# Sequence Changes in a Helical Minibinder Against a Chloroflexota Four Helix Bundle Protein

The binder covers a helical face of the target where exposed aromatic side chains sit among charged ones, most of them basic. Such a surface offers greasy contact, hydrogen bonds and salt bridges side by side. The target is a four helix bundle protein from Chloroflexota, and the binder is a 69-residue minibinder.

Target sequence: MGTSLEELRMLQDAEQVADNIWNEIVAWDTFAQKVVGEQLARAVDSVGANIAEAFGRFHYGEKLRFLYYARGSLFETKYWLNRSLSRQLMTSEQKQTYARRLDGIARQINAFAASLKSQRQHHTGQTIREPDEMYITNNLQSPISESPIPESPISESPVLLAPTKERNEFL

Starting binder sequence: MSSIRDFFRDFLEERGLSPDEVPDFEEVVDAFERLARNGDEEAQELLRRVLRRHGLDPDEAFDAFLDFI

Backbone model:
Amino acid sequence: MGTSLEELRMLQDAEQVADNIWNEIVAWDTFAQKVVGEQLARAVDSVGANIAEAFGRFHYGEKLRFLYYARGSLFETKYWLNRSLSRQLMTSEQKQTYARRLDGIARQINAFAASLKSQRQHHTGQTIREPDEMYITNNLQSPISESPIPESPISESPVLLAPTKERNEFL
Amino acid sequence: MSSIRDFFRDFLEERGLSPDEVPDFEEVVDAFERLARNGDEEAQELLRRVLRRHGLDPDEAFDAFLDFI
Repeated sequence: MGTSLEELRMLQDAEQVADNIWNEIVAWDTFAQKVVGEQLARAVDSVGANIAEAFGRFHYGEKLRFLYYARGSLFETKYWLNRSLSRQLMTSEQKQTYARRLDGIARQINAFAASLKSQRQHHTGQTIREPDEMYITNNLQSPISESPIPESPISESPVLLAPTKERNEFL
Repeated sequence: MSSIRDFFRDFLEERGLSPDEVPDFEEVVDAFERLARNGDEEAQELLRRVLRRHGLDPDEAFDAFLDFI
């Protein structure tokens, strides 16, 4: 992929903000850690975990799905940051600093998602279909349909970018 | 502090739409509320579908909403 530096920066930013928030939480009393801290830590760790999962997936549809999960985790993280501020577990300045960093990560997620949509469309000539659209129509249906047979990135550009997880051995 | 309803009304008006032109207006507000609480995946899917139906960019809306909350 021609965006591995951007991918690394995005994941590093998510991990750094999660680690900074962790350092806040470990200073809280046990009750606050249990009621707020566990939820905040889980939400913010999920941002990086979902970004990393997107990097490891081969199909554009699955990559997009995990990027959208990461965005959902960003919203949840801001919810718990607001709860932390309201319960005087963080200062306004701390909460605002973390919120700005999360907004920056969201911009990177959207830029990467746009790049993926463009790459799939360039390889196939088709308008990309969002993976979430399939869940609503067929409850429990696997997103396998987001892996259209002719739209595999590997069949279009096997020499350019071997996918990080799906190595070029699959011919 | 503005409400999520005010956010979406303003978002629409900046783009030449009124709440009356979006039959799903209340459903969209409710989906934004769920999104703000827990990043609800079904709410994200609904928002993408409905916003596109009205010629709106869902990613632009998500960025604006994230800044709002």

In the starting model, binder residues L35, F65, L66 and I69 gathered around target F75. Nearby, binder Q44 reached the backbone of target Y68, and binder D59 formed salt bridges with target R71 and K117. All structures and effects on binding described here are computed, not measured: each verdict reflects how a structure prediction model judged the interface. The starting design served as the first current lead, and each mutant was compared with the lead of its moment.

## 1. Mutation D63N

Binder D63, on helix 4, hydrogen-bonded to target N110. The mutation kept a polar side chain of similar size but removed its charge. Effect on affinity, D63N: none expected, and the current lead was retained. N63 still hydrogen-bonded to N110, although the pose shifted and binder R37 lost its contact with target Y79. The charge at position 63 probably mattered little.

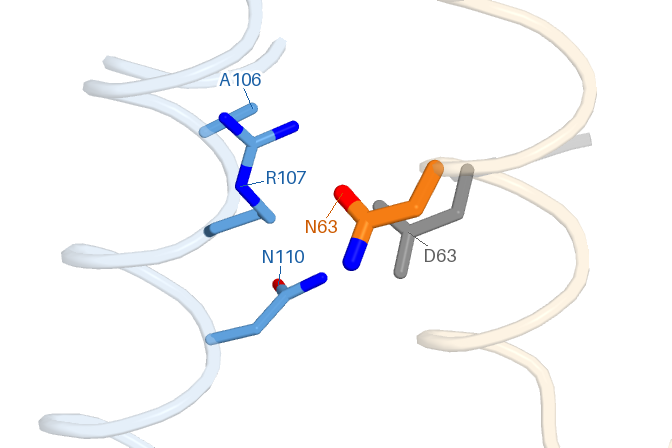
Close-up of D63N with target residues A106, R107 and N110; the old side chain is gray, the new one orange and the target blue. Dashes in these pictures mark polar contacts in a single prediction; only those that persist from model to model count as bonds in the text.

## 2. Mutations E45N and L66Q

Binder E45, on helix 3, lay against target D132 and Y135. Binder L66, on helix 4, touched target F75, K78 and D103, while its backbone hydrogen-bonded to K78. Honestly, the double mutant looked like a step backward in the prediction, and it was set aside. The model placed neither new side chain reliably. Putting a polar glutamine beside F75 may have cost greasy contact, but the two mutations were not separated.

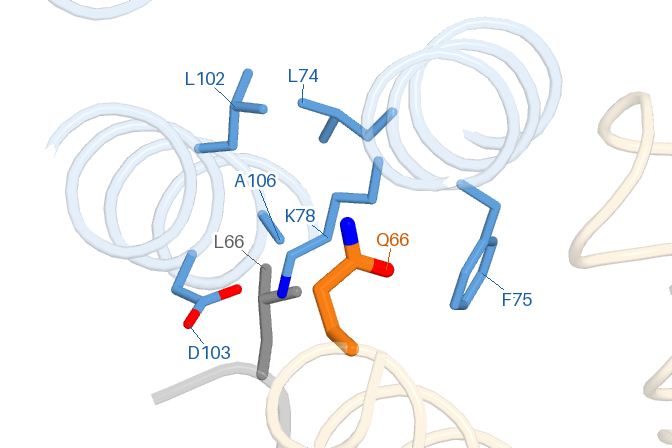
Close-up of L66Q with target residues L74, F75, K78, L102, D103 and A106.

## 3. Mutation R52V

Binder R52, on helix 3, formed a salt bridge with target E130. Valine removed both the charge and much of the length. The R52V variant had a predicted affinity matched to that of the current lead, which stayed in place. V52 made no lasting contact with the target, so the salt bridge had probably contributed little.

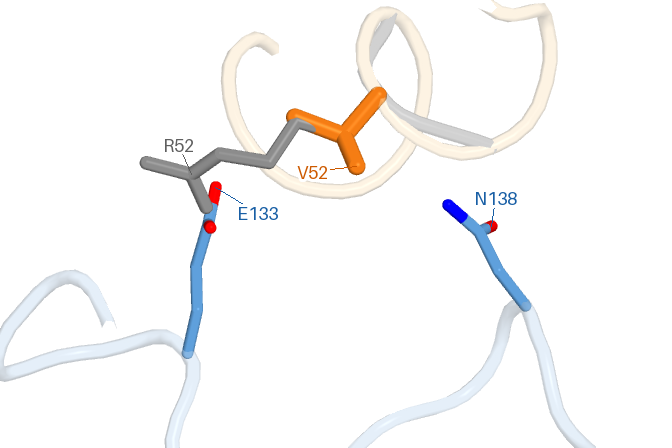
Close-up of R52V with target residues E133 and N138, the old binder laid onto the new pose.

## 4. Mutation D63H

The same aspartate, still hydrogen-bonded to target N110 in the current lead, was replaced by the bulkier, ring-bearing histidine. Effect on affinity, D63H: detrimental, by prediction, and the lead was kept. The position of H63 was not modelled with confidence, so the contacts do not explain the loss.

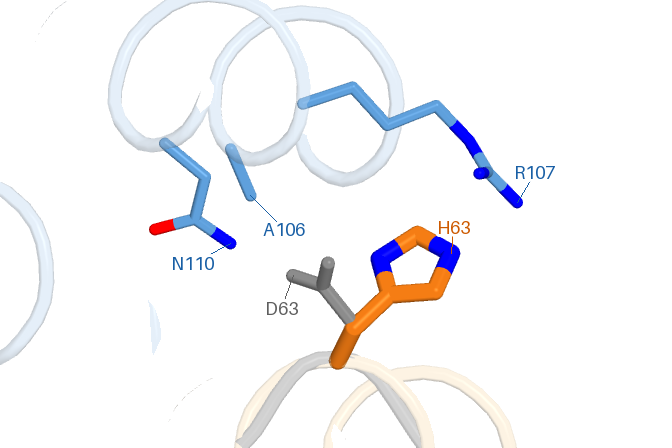
Close-up of D63H with target residues A106, R107 and N110, the variant laid onto the earlier design's pose.

## 5. Mutations R52H and D63S

This mutant changed binder R52, with its salt bridge to target E130, together with binder D63, with its hydrogen bond to target N110. Honestly, it looked like a wash in the prediction, and the lead did not change. H52 found no stable partner, S63 only grazed N110, and the pose shifted. Neither original contact seemed essential, at least when both were altered together.

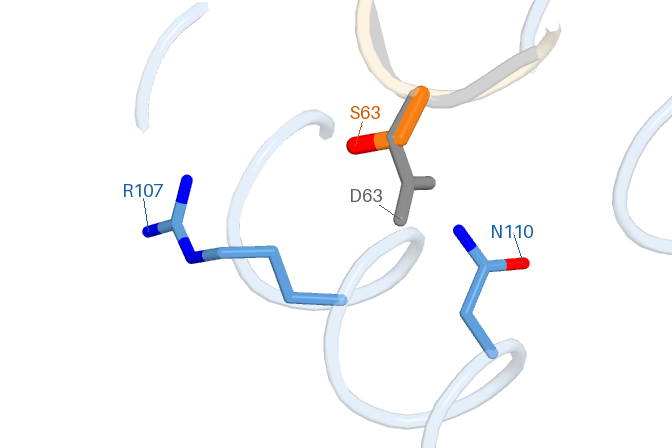
Close-up of D63S with target residues R107 and N110, the old binder laid onto the new pose.

## 6. Mutations R49F and R52K

Binder R49, on helix 3, had no settled contact with the target, whereas R52 again bridged to target E130. Phenylalanine brought a large nonpolar ring to position 49; lysine preserved the positive charge at 52. The double mutant's predicted affinity was decreased relative to the current lead, and it was not carried forward. With neither side chain placed confidently, the contacts leave the cause open, and the two mutations cannot be told apart.

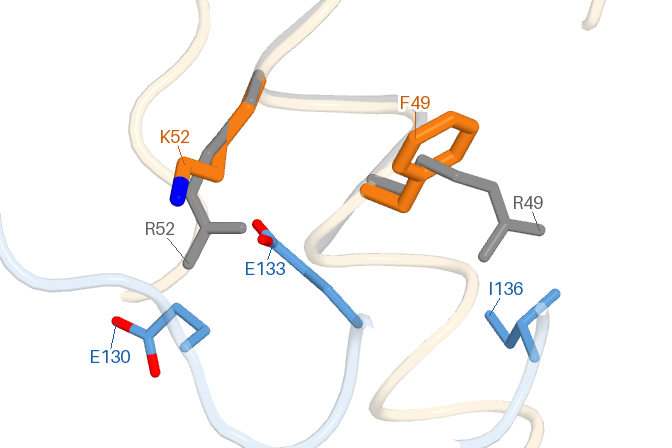
Close-up of R49F and R52K with target residues E130, E133 and I136, the variant laid onto the earlier design's pose.

## 7. Mutation D67R

Binder D67, near the end of helix 4, sat close to target D103, so two negative charges faced each other. Arginine reversed the binder's charge. Effect on affinity, D67R: strongly beneficial, by prediction, and this mutant became the current lead. The pose shifted, and R67 touched target K78 and D103 only lightly. Relief of the repulsion with D103 is the likeliest reason.

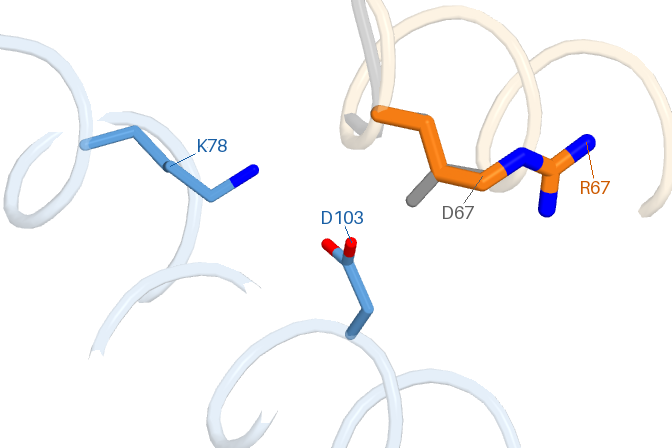
Close-up of D67R with target residues K78 and D103, the old binder laid onto the new pose.

## 8. Mutations L35M and F62N

In the new lead, binder L35, on helix 2, rested on target F75, and binder F62, on helix 4, covered both R71 and F75 of the target. Honestly, the double mutant looked like a large step backward in the prediction, and the lead was kept. The binder adopted a different pose, with M35 against target A114 and N62 just reaching S115. Loss of the nonpolar ring at 62 may have contributed, but the pair was not separated.

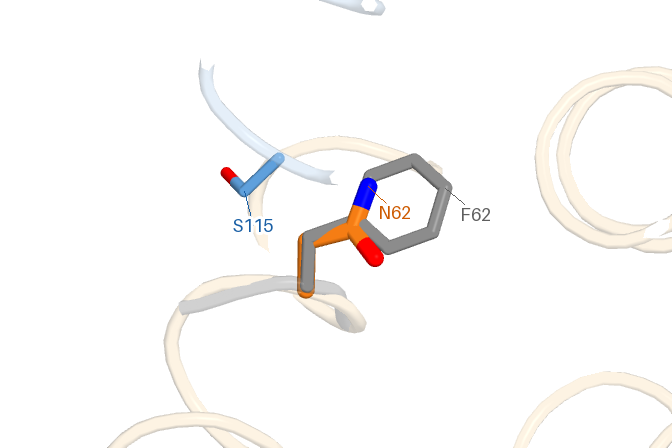
Close-up of F62N with target residue S115, the old binder laid onto the new pose.

## 9. Mutations N38T and F62L

Binder N38, on helix 2, made slight contact with target E76 and P163, while F62 again lay over target R71 and F75. Leucine kept position 62 nonpolar but removed the ring. The variant's predicted affinity was greatly decreased relative to the current lead, which remained. In a shifted pose, T38 kept only a light touch on E76, and L62 kept F75 but lost R71. The missing aromatic ring is a plausible cause, though N38T was changed alongside it.

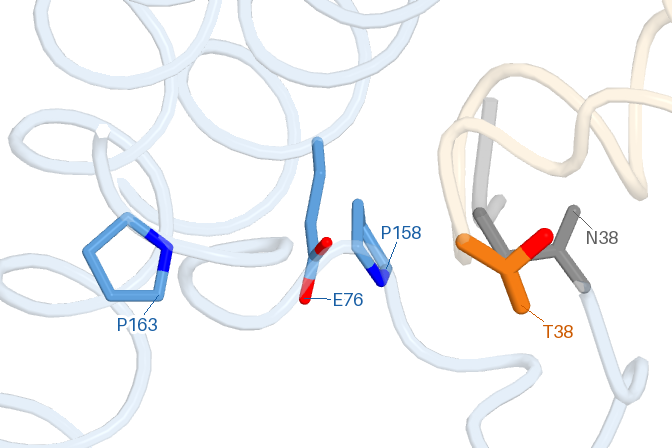
Close-up of N38T with target residues E76, P158 and P163.

## 10. Mutation L35N

Here binder L35, resting on target F75, was changed alone, to a polar asparagine. Effect on affinity, L35N: severely detrimental, by prediction, and the lead stood. N35 had no dependable placement. A polar side chain was probably a poor substitute for leucine beside an aromatic ring.

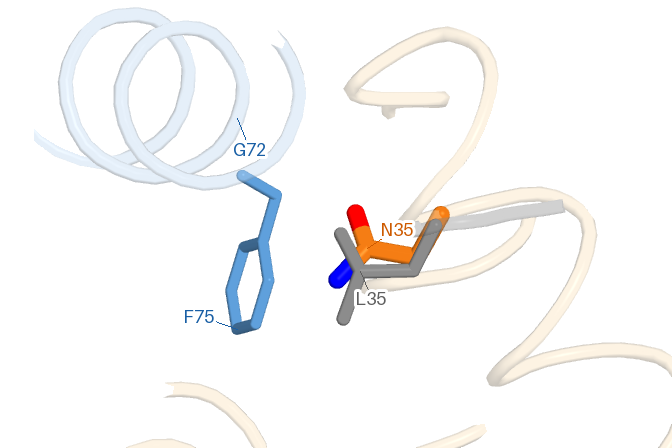
Close-up of L35N with target residues G72 and F75, the variant laid onto the earlier design's pose.

## 11. Mutation E41N

Binder E41, on helix 3, both hydrogen-bonded to target Y69 and lay against it. Asparagine is shorter and uncharged. Honestly, the mutant looked like a large improvement in the prediction, and it became the current lead. N41 kept its contact with Y69 but not the hydrogen bond; the pose shifted, and binder Q44 now also lay against target R71. Shedding a negative charge beside the tyrosine may have helped, though the contacts alone do not account for so large a gain.

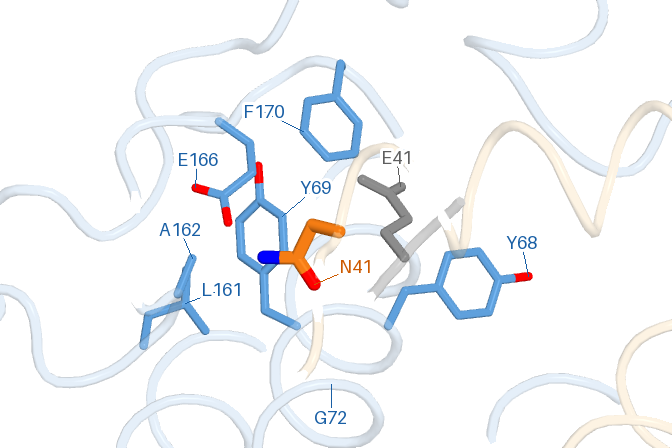
Close-up of E41N with target residues Y68, Y69, G72, L161, A162, E166 and F170.

## 12. Mutations N41I and D63Y

In the current lead, binder N41 lay against target Y69, and binder D63 hydrogen-bonded to target N110. Both were exchanged for larger side chains, one aliphatic and one aromatic. The double mutant's predicted affinity was matched to that of the current lead, which was retained. I41 touched target Y68 and Y69, while Y63 covered D103, A106 and R107 and hydrogen-bonded to R107. The pose shifted: binder E45 regained D132 and R52 regained E130, but Q44 lost R71. These gains and losses may have offset one another.

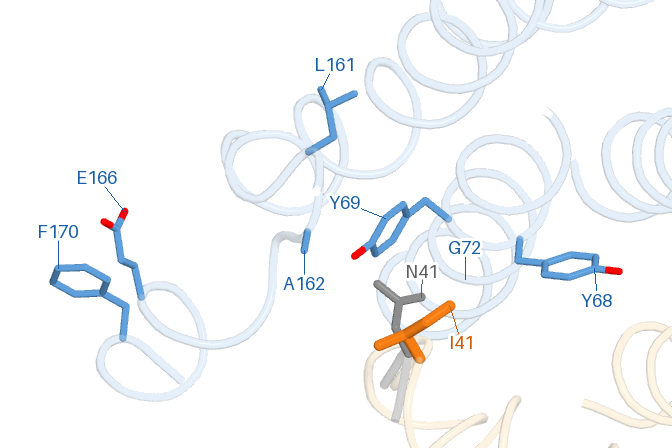
Close-up of N41I with target residues Y68, Y69, G72, L161, A162, E166 and F170.

## 13. Mutations R48M and R52S

Binder R48, on helix 3, lay against target Y68 but close to the equally positive R71. Binder R52 similarly sat near target K117. Both mutations removed a positive charge. Effect on affinity, R48M with R52S: beneficial, by prediction, and the pair was carried forward as the current lead. M48 kept Y68, S52 had no firm contact, and Q44 no longer lay against R71 in the shifted pose. Reduced repulsion is a reasonable inference, but the two contributions remain unseparated.

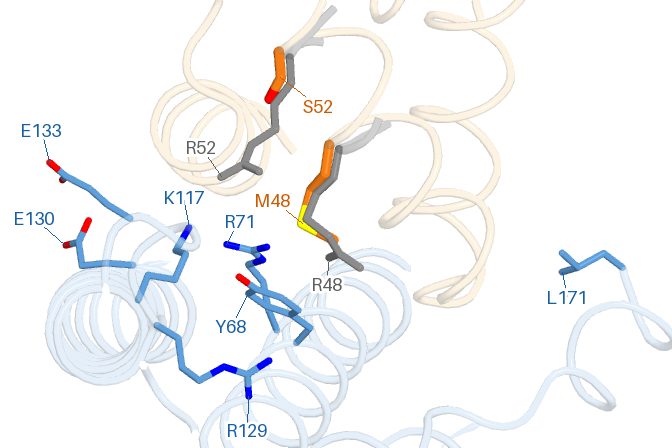
Close-up of R48M and R52S with target residues Y68, R71, K117, R129, E130, E133 and L171.

## 14. Mutations F7W and E33R

Binder F7, on helix 1, and E33, on helix 2, had no stable contact with the target. Honestly, the mutant looked like a wash in the prediction, and the lead was unchanged. W7 and R33 remained without target contacts despite a shift in pose, consistent with positions outside the interface.

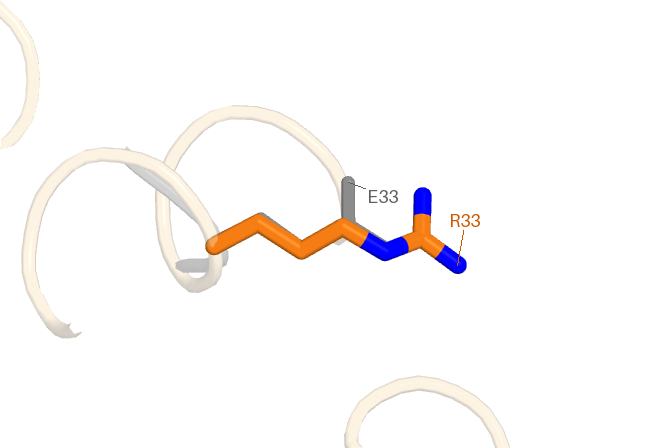
Close-up of E33R, with no target residue close enough to be drawn.

## 15. Mutation D10E

Binder D10, on helix 1, also lacked a lasting target contact. Glutamate kept its charge and added length. The variant's predicted affinity was matched to that of the current lead, which was kept. The pose shifted, but E10 gained no partner, so little effect would be expected.

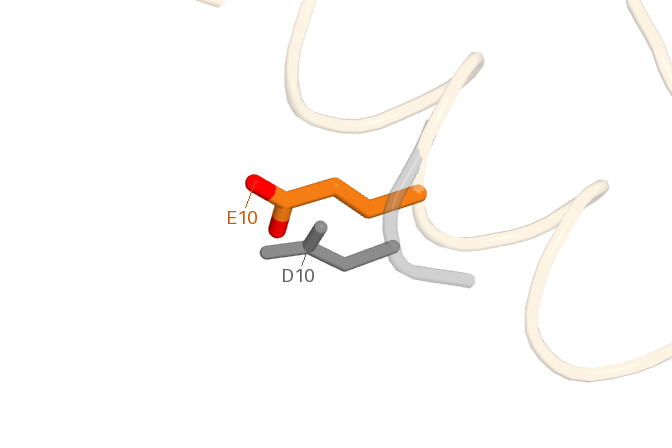
Close-up of D10E, with no target residue close enough to be drawn.

## 16. Mutations Q44L and D59S

Binder Q44, on helix 3, hydrogen-bonded to the backbone of target Y68 and to R71, and also lay against Y68. Binder D59, on helix 4, bridged to target R71 and K117, touched N110, and hydrogen-bonded to N110 through its own backbone. Effect on affinity, Q44L with D59S: severely detrimental, by prediction, and the lead was retained. Neither replacement was placed with confidence. Leucine cannot hydrogen-bond through its side chain and serine carries no charge, so either loss, or both, may be responsible.

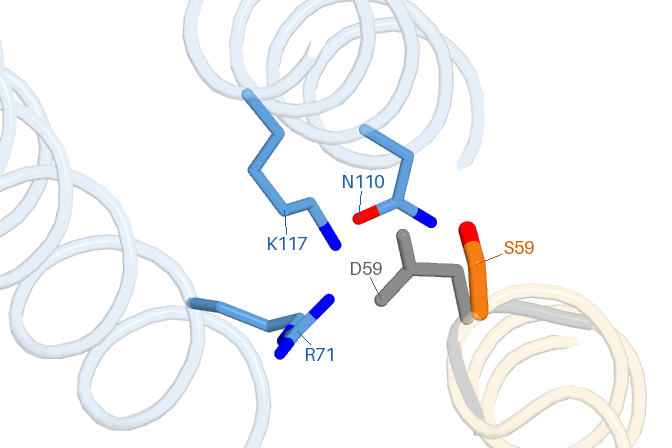
Close-up of D59S with target residues R71, N110 and K117, the variant laid onto the earlier design's pose.

## 17. Mutations E26D and N38T

Binder E26, on helix 2, had no settled target contact; N38 lightly touched target E76, P163 and T164. Honestly, the mutant looked like a wash in the prediction, and it was not adopted. D26 stayed without a partner, and T38 kept slight contact with E76 and P163 as the pose shifted. Such marginal contacts probably contributed little.

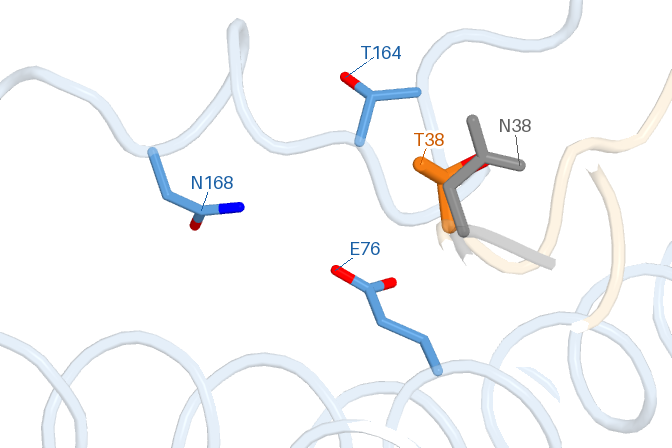
Close-up of N38T with target residues E76, T164 and N168.

## 18. Mutation Q44N

Binder Q44, with its contacts to target Y68 and R71, was changed alone to asparagine, which has the same amide group on a shorter side chain. The variant's predicted affinity was greatly decreased relative to the current lead, which was kept. N44 still hydrogen-bonded to the Y68 backbone but lost its other contacts. In the shifted pose, binder E45 gained Y69, while D59 lost N110 and R67 lost D103. The shorter reach probably cost the contact with R71.

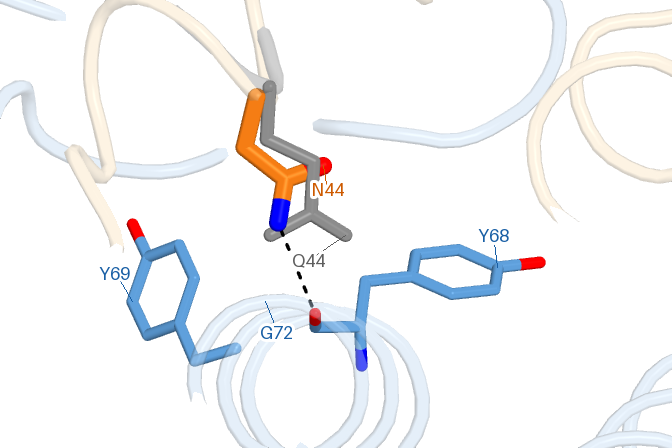
Close-up of Q44N with target residues Y68, Y69 and G72, the old binder laid onto the new pose.

## The Best Design and What the Target Wants

The best design overall was the mutant from section 13, which carried D67R, E41N, R48M and R52S. Its predicted binding was far better than that of the starting design.

Final binder sequence: MSSIRDFFRDFLEERGLSPDEVPDFEEVVDAFERLARNGDNEAQELLMRVLSRHGLDPDEAFDAFLRFI

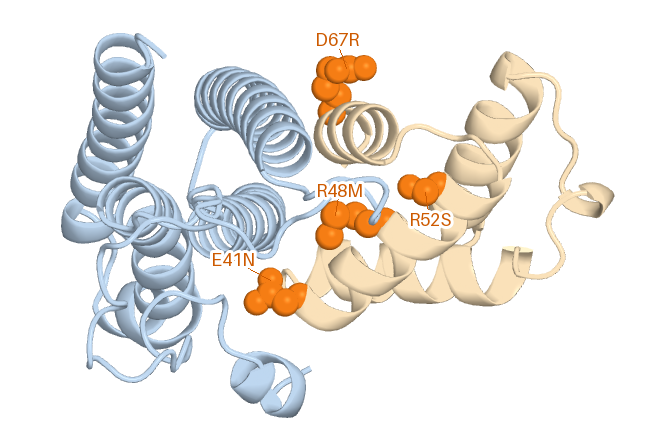
The whole final complex, with the target pale blue, the binder pale orange and the side chains that differ from the start shown as orange spheres.

For this target, the predictions favor a nonpolar cluster around target F75. Leucine at binder position 35 is the best supported part, since asparagine alone was severely harmful. Phenylalanine at 62 also appears valuable, although both of its replacements were tested alongside other mutations. L66 fits the same pattern with similar doubt, while F65 and I69 touch F75 but were never varied.

Around this cluster, the predictions favor glutamine at 44, long enough to reach both target Y68 and R71, and an acid at 59 facing R71 and K117, though D59 was tested only with Q44. Beside target Y69, position 41 favors an uncharged side chain. Near target D103, position 67 favors arginine over aspartate. Losing the positive charges at 48 and 52 helped as a pair, with methionine keeping the contact to Y68.

Position 63 tolerated asparagine, and serine or tyrosine in combination, but not histidine. The predictions therefore advise against polar replacements beside F75, a shortened side chain at 44, and binder charges set against like charges on the target. Changes at positions 7, 10, 26 and 33, away from the interface, are expected to matter little.